Designing a nanobody against SRP19 from Pyrococcus abyssi

How can a binder grip a surface where nonpolar side chains lie among lysines, arginines and glutamates? It has to cover the greasy parts while leaving charges and backbone groups with either water or a partner. That is the problem posed by this site on the signal recognition particle 19 kDa protein (SRP19) of Pyrococcus abyssi. All structures and outcomes here are computed predictions, plausible but untested by experiment.

Target sequence: MSKFVIWTSELDSRLSKKYGRVVPRNLAVERPSIEEIEEAAKSLGFKVLQVEREKLNPKLSGIDEDLRTYGRIIIESPYGKAKTLKIIAQKIRELRRRR

Starting nanobody: QVQLQESGGGLVQAGGSLRLSCAASGRTLILLVMGWYRQAPGKEREFVATIDLVGITYYADSVKGRFTISRDNAKNTVYLQMNSLKPEDTAVYYCAASGRVLFPDERGRAEKYDYWGQGTQVTVSS

Predicted complex (target, then binder):
């Protein structure tokens, strides 16, 4: 069992890895919201421990304002962080396709 | 609606091998855990093996070293390679899947799986 923080920037296809993207760009999601991440995590059965909607990833300091993305979520997962991020990104794509 | 379809069952002599497949179809879902259960005549359904989306596996003690579970995530298909088969492996083998995280203590609990196939017969003769 692992507990870790997920930032919206870590799944965001608009951002480079320098600015905090962890998910490979082709698996990432354009401008994911913290609400979408929370919904996906709950739907997948990951434990959501805390949601902080106003937090900004320090790696985004100095980035253009229209690329800024806020929010982080603390979750507990039976997987490592990188794999959990990929699963969540895939779920967000699935949920968006239903809309 | 997710449908699970097993294949690869049949009659085999003791010591032989079989490879079961289970393909998921229907509306697109992420199947985080896929696995196999079996039920012999007059017995309760029992856990055989599971594999999650990241490749973590669990096996019943009775099949460890003889059975290998694997999955193809792109095809939503799980496989069970059954080697060194024994007459006591004779059962209907059911595919099971969950669209939710199953923690280690939940993987052997049949009620945690939302989707089930209709089963495929495996018969091992002596």
């Amino acid at each position: 069992m692992s507990k870790f923080v997920i930032w919206t920037s870590e799944l965001d296809s608009r951002l480079s890895k320098k600015y905090g993207r962890v998910v490979p760009r082709n698996l990432a999601v354009e401008r994911p919201s913290i609400e979408e991440i929370e919904e996906a995590a709950k739907s997948l059965g990951f434990k959501v421990l805390q949601v902080e909607r106003e937090k900004l990833n320090p790696k985004l300091s100095g980035i253009d304002e229209d690329l800024r993305t806020y929010g982080r979520i603390i979750i507990e997962s039976p997987y490592g962080k990188a794999k959990t991020l990929k699963i969540i990104a895939q779920k967000i794509r699935e949920l968006r396709r239903r809309r | 609606q997710v449908q699970l379809q097993e294949s690869g069952g049949g009659l085999v002599q003791a010591g032989g091998s079989l490879r079961l497949s289970c393909a998921a179809s229907g509306r697109t879902l992420i199947l985080l855990v896929m696995g196999w259960y079996r039920q012999a005549p007059g017995k309760e359904r029992e856990f055989v093996a599971t594999i999650d989306l990241v490749g973590i596996t669990y096996y019943a003690d009775s099949v460890k070293g003889r059975f290998t579970i694997s999955r193809d995530n792109a095809k939503n298909t799980v496989y069970l390679q059954m080697n060194s088969l024994k007459p006591e492996d004779t059962a209907v083998y059911y595919c099971a899947a969950s669209g939710r995280v199953l923690f280690p203590d939940e993987r052997g609990r049949a009620e945690k799986y939302d989707y089930w196939g209709q089963g495929t017969q495996v018969t091992v003769s002596s």

Numbering runs sequentially along each chain, without an antibody scheme. At the start, all three binding loops, the CDRs, reach the target. In CDR1, Ile30 and Leu32 rest on target helices. In CDR2, Asp52, Val54 and Ile56 gather around target Tyr79, with Leu53 on target Ile87. In CDR3, Arg100 and Val101 hydrogen-bond to the target backbone, while Phe103 lies against target Met1, Lys47 and Pro78. Each trial alters the working design, the best nanobody so far, and its substitutions carry forward only if they improve it.

1. What happens with Arg27Trp in CDR1 and Arg100Ala in CDR3? The variant is inferior by the score. Binder Arg27 has no stable contact to lose, but Arg100 hydrogen-bonds to the backbone of target Lys42 and Ser43, which an alanine side chain cannot do. That loss may matter, though the variant cannot be placed reliably and either substitution could be responsible.

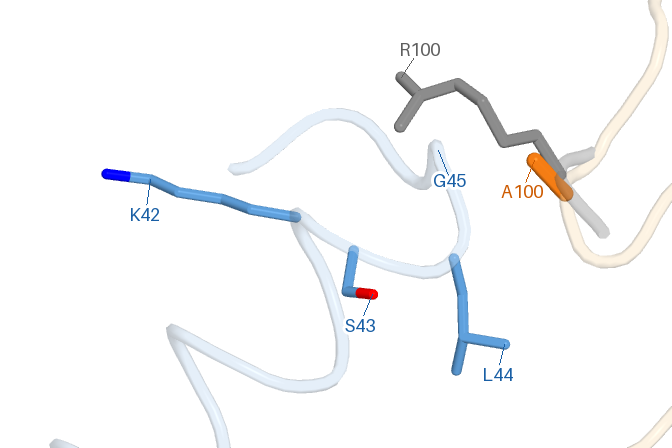
Arg100Ala near target Lys42, Ser43 and Leu44, with the old side chain gray, the new one orange and target residues blue. Dashes in these pictures mark polar contacts in a single prediction; only those that persist from model to model count as bonds in the text.

2. How do Arg27Asp and Leu32Ile in CDR1 fare with Val101Thr in CDR3? The modelled interaction gets weaker. Ile32 keeps target Leu44 but loses Ile87, and binder position 27 stays out of contact. Thr101 preserves valine's contacts and adds a hydrogen bond to target Tyr79. Despite gains elsewhere, binder Asp52, Leu53 and Phe103 all lose packing, which may outweigh the new bonds.

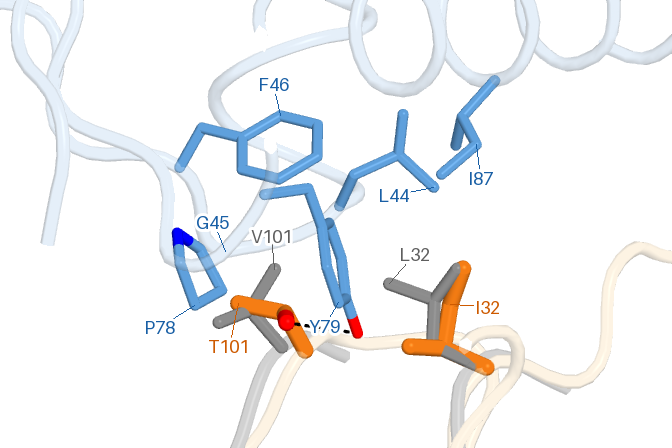
Val101Thr and Leu32Ile with target Leu44, Tyr79 and Ile87.

3. What about Val54Gly in CDR2 with Phe103Tyr in CDR3? This pair is superior by the score and enters the working design. Gly54 only grazes target Tyr79 and Lys83, where valine packs, and Tyr103 keeps target Met1 and Lys47 but loses Pro78. Reduced contact does not explain the gain, although glycine may let its loop bend more comfortably.

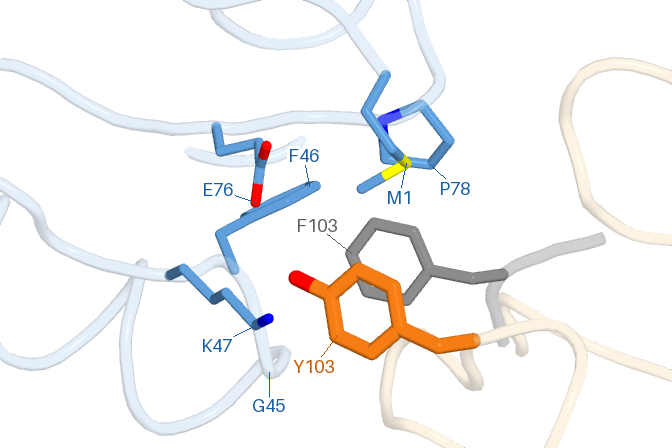
Phe103Tyr with target Met1, Lys47 and Pro78.

4. Does anything change with Val33Pro in CDR1, Leu53Ile in CDR2 and Lys112Ala in CDR3? The score is essentially level, so the working design stands. Binder positions 33 and 112 make no lasting contact either way. Ile53 holds target Tyr79 but gives up Ile87, and gains and losses elsewhere appear to cancel.

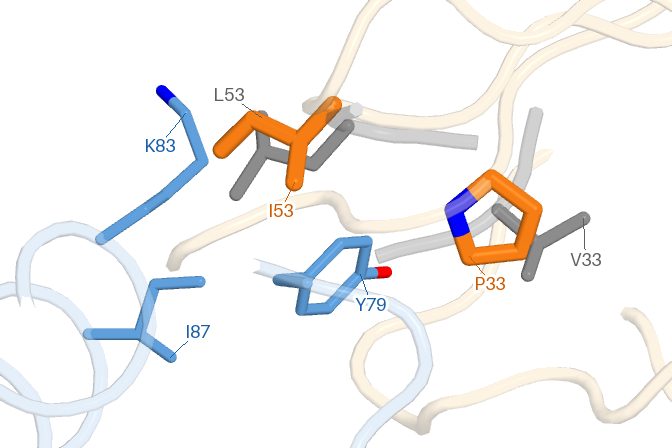
Leu53Ile and Val33Pro with target Tyr79, Lys83 and Ile87.

5. What follows from Asp52Phe in CDR2 with Gly99Arg and Arg100Thr in CDR3? The modelled interaction gets much weaker. Beforehand, Asp52 lies against target Tyr79, while Gly99 and Arg100 sit by target Ser43 and Leu44. Bulkier residues at binder positions 52 and 99 could crowd the interface, but there is no trustworthy arrangement in which to check.

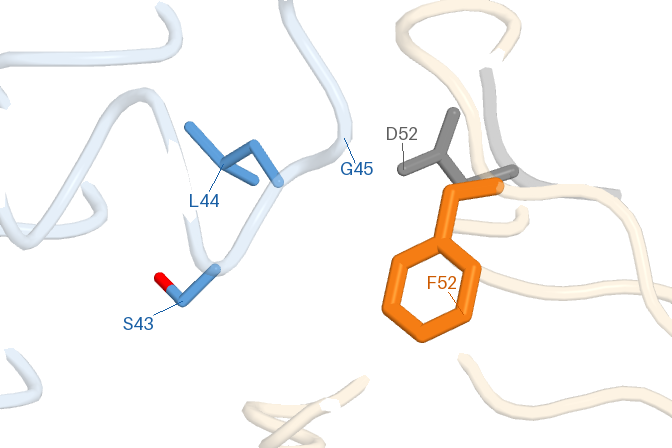
Asp52Phe with target Ser43, Leu44 and Gly45, the old binder laid onto the new pose.

6. Where do Leu29Ile in CDR1 and Pro104Gly and Glu111Ser in CDR3 lead? The modelled interaction gets stronger, and all three are kept. None of the new residues touches the target steadily, so the effect is probably indirect. CDR1 shifts its contacts: Ile30 and Leu32 lose packing, while Leu31 meets target Gln90. Binder Arg27 gains a salt bridge to target Glu94, though it also nears the like charge of target Lys91.

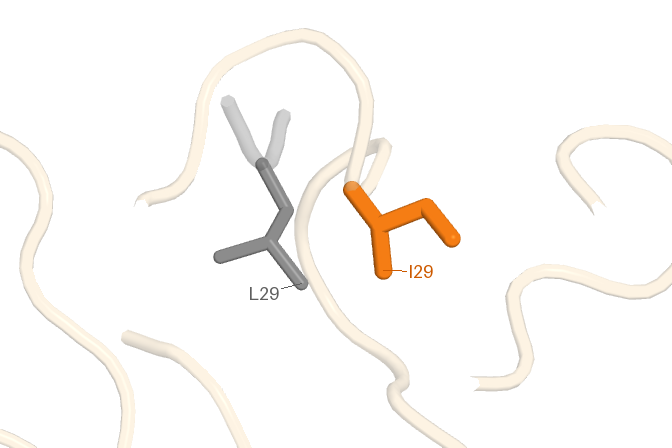
Leu29Ile, the old binder laid onto the new pose, with no target residue close enough to draw.

7. What do Leu31Gly in CDR1, Gly54Val in CDR2 and Asp114Gln in CDR3 do? By the score, the result is far inferior. Gly31 loses leucine's packing against target Gln90, Lys91 and Glu94, and the salt bridge from binder Arg27 also goes. Val54 adds packing but lacks the backbone hydrogen bond that Gly54 now makes to target Lys83. Either loss seems a likelier cause than binder position 114, which stays off the interface.

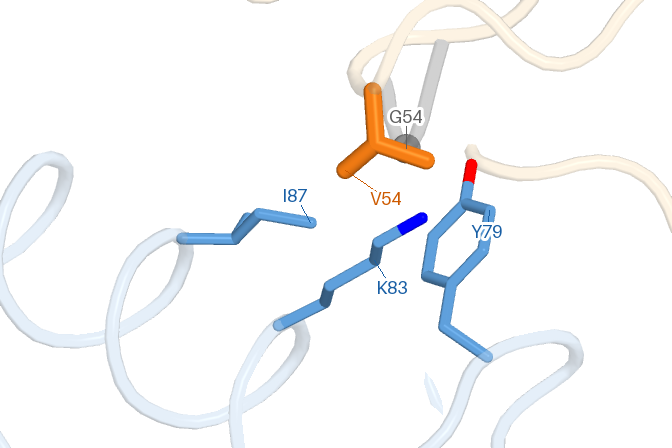
Gly54Val with target Tyr79, Lys83 and Ile87.

8. How does the design respond to Leu31Gln in CDR1 and Tyr103Ser in CDR3? Its modelled interaction becomes much weaker, with no dependable binding geometry. Glutamine makes a nonpolar contact residue polar, and serine removes the ring that now lies on target Met1 and Pro78. Two separate patches plausibly suffer at once.

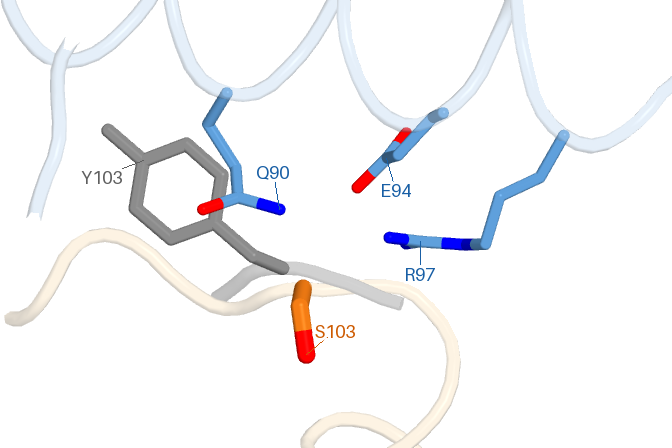
Tyr103Ser with target Gln90, Glu94 and Arg97, the old binder laid onto the new pose.

9. What comes of Gly54Glu in CDR2 with Arg100Gln and Val101Leu in CDR3? The combination is far inferior by the score. All three original residues make hydrogen bonds, to target Lys83, Lys42 and Leu44 respectively. Larger side chains at binder positions 54 and 101 might obstruct the close approach of the backbone, but the new complex is too uncertain to tell.

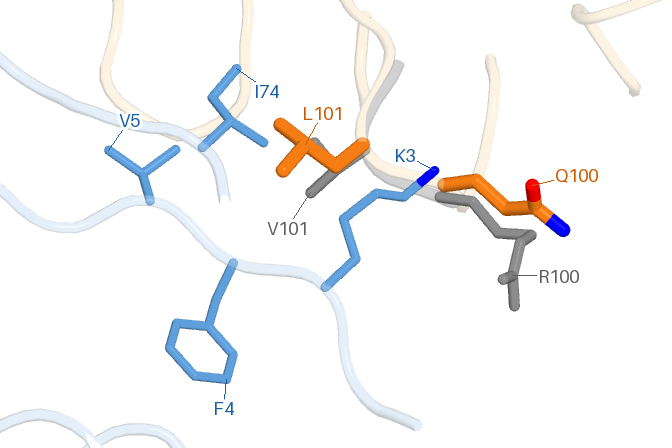
Val101Leu and Arg100Gln with target Lys3, Phe4, Val5 and Ile74, the old binder laid onto the new pose.

10. And Thr28Asn in CDR1 with Arg100Asn and Tyr103Leu in CDR3? The modelled interaction is much weaker, and no clear placement emerges. Thr28 only brushes the target, so suspicion falls on CDR3. Asparagine lacks arginine's reach, and leucine lacks both the ring and the hydroxyl of Tyr103, a residue that hydrogen-bonds to the backbone of target Gly45.

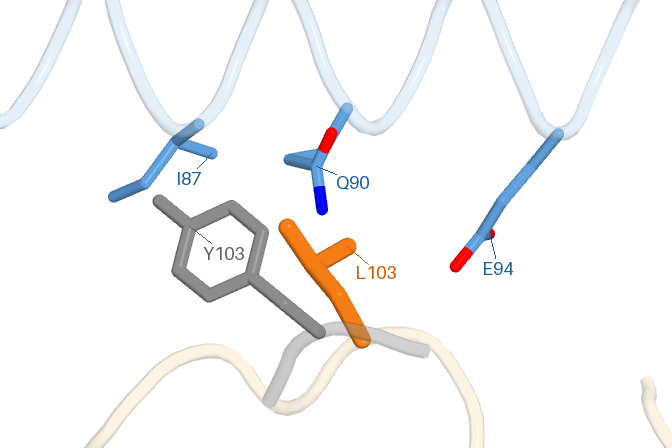
Tyr103Leu with target Ile87, Gln90 and Glu94, the old binder laid onto the new pose.

11. What is the effect of Leu53Pro in CDR2 with Ser98Val in CDR3? This design is inferior by the score. Binder position 98 makes no steady contact in either form. Pro53 retains target Ile87 but loses both packing and a backbone hydrogen bond with target Tyr79. Proline has no backbone NH and restricts loop shape, and either feature could contribute.

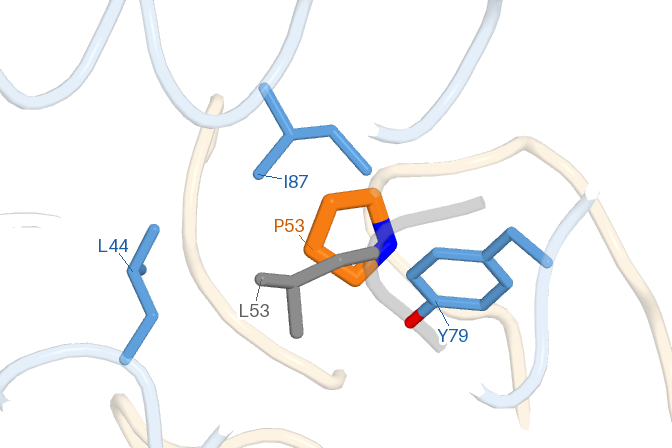
Leu53Pro with target Leu44, Tyr79 and Ile87.

12. How do Leu31Asn in CDR1 and Asp52Ile in CDR2 work together? They make the modelled interaction much weaker. Asparagine probably replaces leucine poorly against target Gln90, Lys91 and Glu94, and isoleucine's side chain cannot reproduce aspartate's hydrogen bond to target Tyr79. With the new geometry unresolved, both explanations remain tentative.

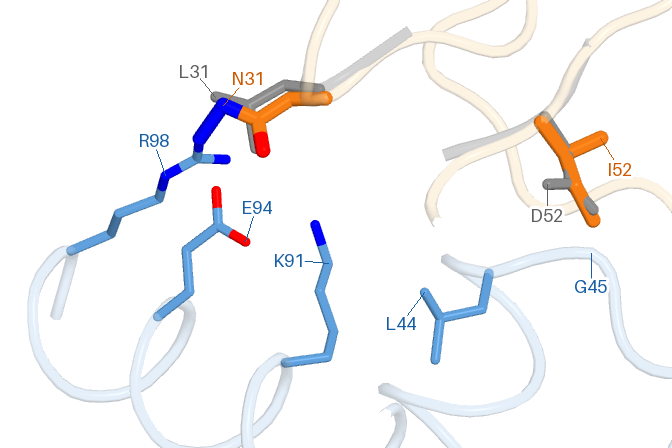
Leu31Asn and Asp52Ile with target Leu44, Lys91 and Glu94, the old binder laid onto the new pose.

13. What if Leu31Arg in CDR1 accompanies Arg100Leu in CDR3? The variant is far inferior by the score and finds no convincing position on the target. Arg31 could in principle pair with target Glu94, but it would also bring positive charge near target Lys91. Leu100 cannot make arginine's side-chain hydrogen bond, and the two effects cannot be separated.

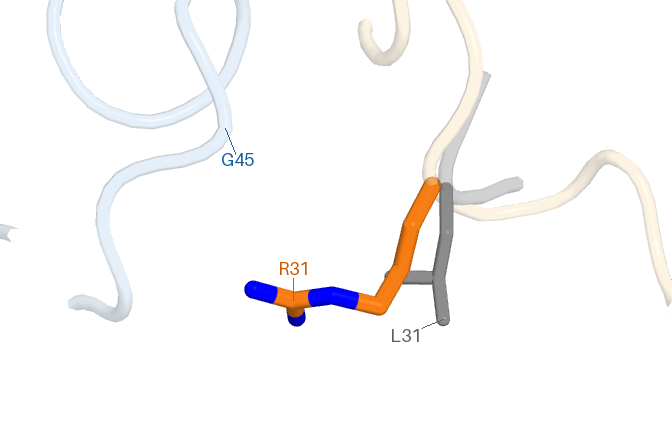
Leu31Arg with target Gly45, the old binder laid onto the new pose.

14. What results from Thr28Gln in CDR1, Leu53Met in CDR2 and Arg100Met in CDR3? The modelled interaction gets stronger, and all three join the working design. Met53 keeps leucine's contacts with target Tyr79 and Ile87 and also reaches target Leu44. Met100 trades a hydrogen bond to the target Lys42 backbone for packing against target Leu44 and Gly45. Binder Gln28 stays peripheral, so the likeliest explanation is two flexible, nonpolar chains covering the same leucine.

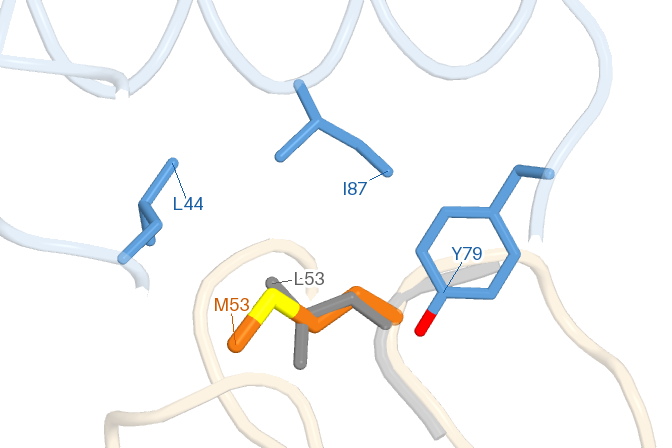
Leu53Met with target Leu44, Tyr79 and Ile87.

15. How do Met53Pro and Thr57Ile in CDR2 fare with Met100Arg in CDR3? The outcome is inferior by the score. Pro53 holds only target Ile87, letting go of Leu44 and Tyr79. Arg100 regains its bond to target Lys42 but loses methionine's packing, while binder position 57 stays out of contact. Uncovering target Leu44 may be part of the cost.

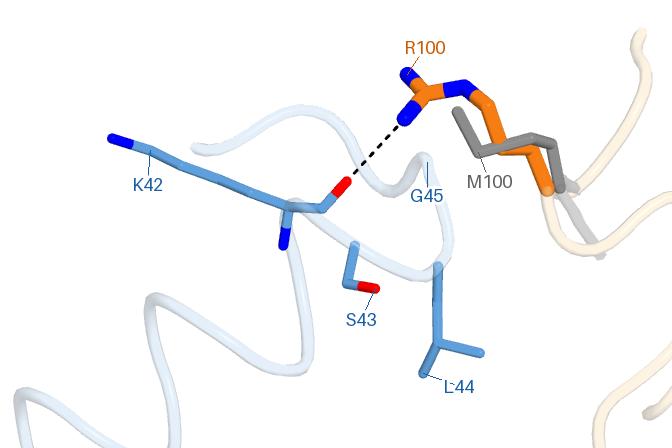
Met100Arg with target Lys42, Ser43, Leu44 and Gly45.

16. What if Met53Pro and Met100Arg come with Leu32Met in CDR1? The modelled interaction gets much weaker. Positions 53 and 100 again lose their packing against target Leu44, and this time Arg100 merely skims the surface, with no hydrogen bond in return. Binder position 32 has no stable contact before or after, so its part in the larger drop is unclear.

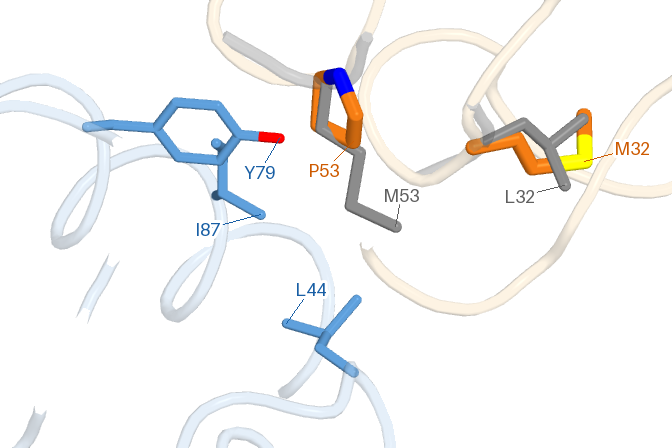
Met53Pro and Leu32Met with target Leu44, Tyr79 and Ile87.

17. And Met53Pro paired with Tyr103Trp in CDR3? This pairing is far inferior by the score. Trp103 spreads over target Met1, Glu76, Ser77 and Pro78 but loses tyrosine's hydrogen bond to target Gly45. Pro53 keeps only target Ile87, and binder Met100 slips off target Leu44. Since every Pro53 variant scores below its parent, tryptophan's own effect is uncertain.

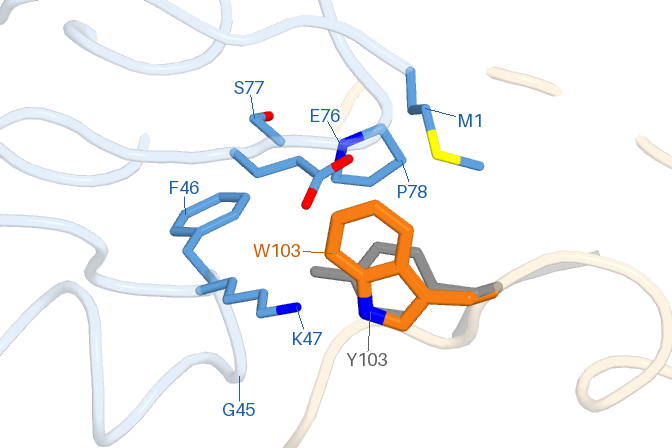
Tyr103Trp with target Met1, Gly45, Glu76 and Pro78.

18. What happens with Leu31Asp in CDR1, Asp52Leu in CDR2 and Arg107Leu in CDR3? The modelled interaction becomes much weaker, leaving no reliable structure of the complex. Asp31 would put negative charge beside target Glu94, and Leu52 changes a residue lying against target Tyr79. Binder Arg107 only glances off target Pro78, so it seems the least likely cause.

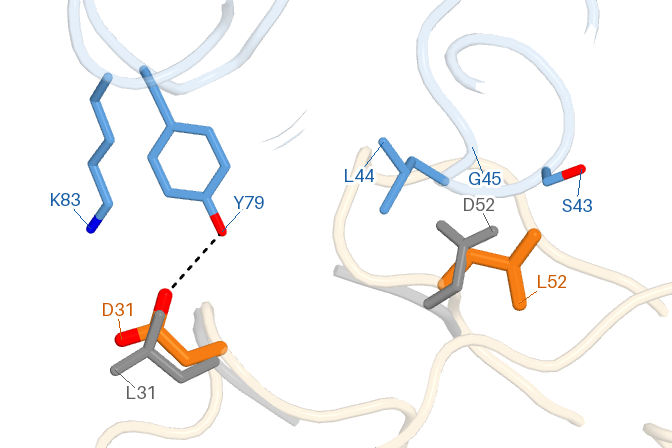
Leu31Asp and Asp52Leu with target Leu44, Tyr79 and Lys83, the old binder laid onto the new pose.

The best design overall comes from trial 14 and carries Thr28Gln, Leu29Ile, Leu53Met, Val54Gly, Arg100Met, Phe103Tyr, Pro104Gly and Glu111Ser. It is far superior to the start by the score, and its interface is predicted with moderate confidence.

Final sequence: QVQLQESGGGLVQAGGSLRLSCAASGRQIILLVMGWYRQAPGKEREFVATIDMGGITYYADSVKGRFTISRDNAKNTVYLQMNSLKPEDTAVYYCAASGMVLYGDERGRASKYDYWGQGTQVTVSS

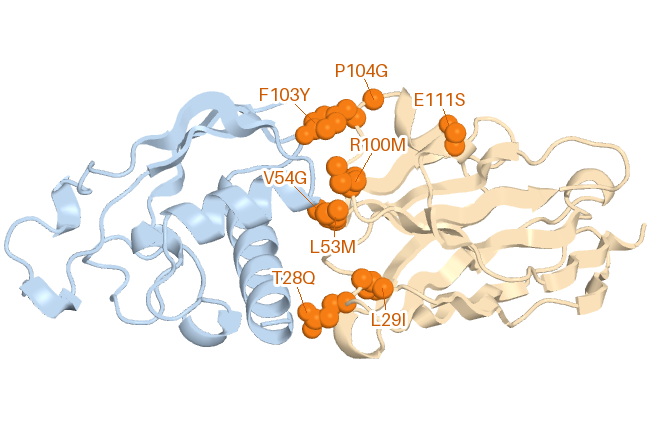
The whole final complex, target pale blue and binder pale orange, with side chains that differ from the start as orange spheres.

What, then, does this target want from a binder? Because substitutions always come in groups here, each preference is an inference. The predictions favor flexible, nonpolar side chains at binder positions 53 and 100, where methionines together cover target Leu44, Gly45, Tyr79 and Ile87. They also favor hydrogen bonds involving backbone: a tiny Gly54 reaching target Lys83, a compact Val101 pairing with target Leu44, and an aromatic Tyr103 bonding to target Gly45 while resting on target Met1 and Pro78.

Along the target helix bearing Gln90, Lys91 and Glu94, the predictions favor a nonpolar Leu31 in the binder, presumably because those long polar side chains offer carbon stems to lean on. Binder Arg27 adds a salt bridge to target Glu94, while binder Asp52 and Ile56 flank target Tyr79.

The predictions disfavor designs with glycine, polar or charged residues at binder position 31, bulky nonpolar residues at 52, or proline at 53. Replacing Gly54, Val101 or Tyr103 also accompanies weaker modelled binding. The favored binder covers the nonpolar patches while keeping its loops close enough to hydrogen-bond.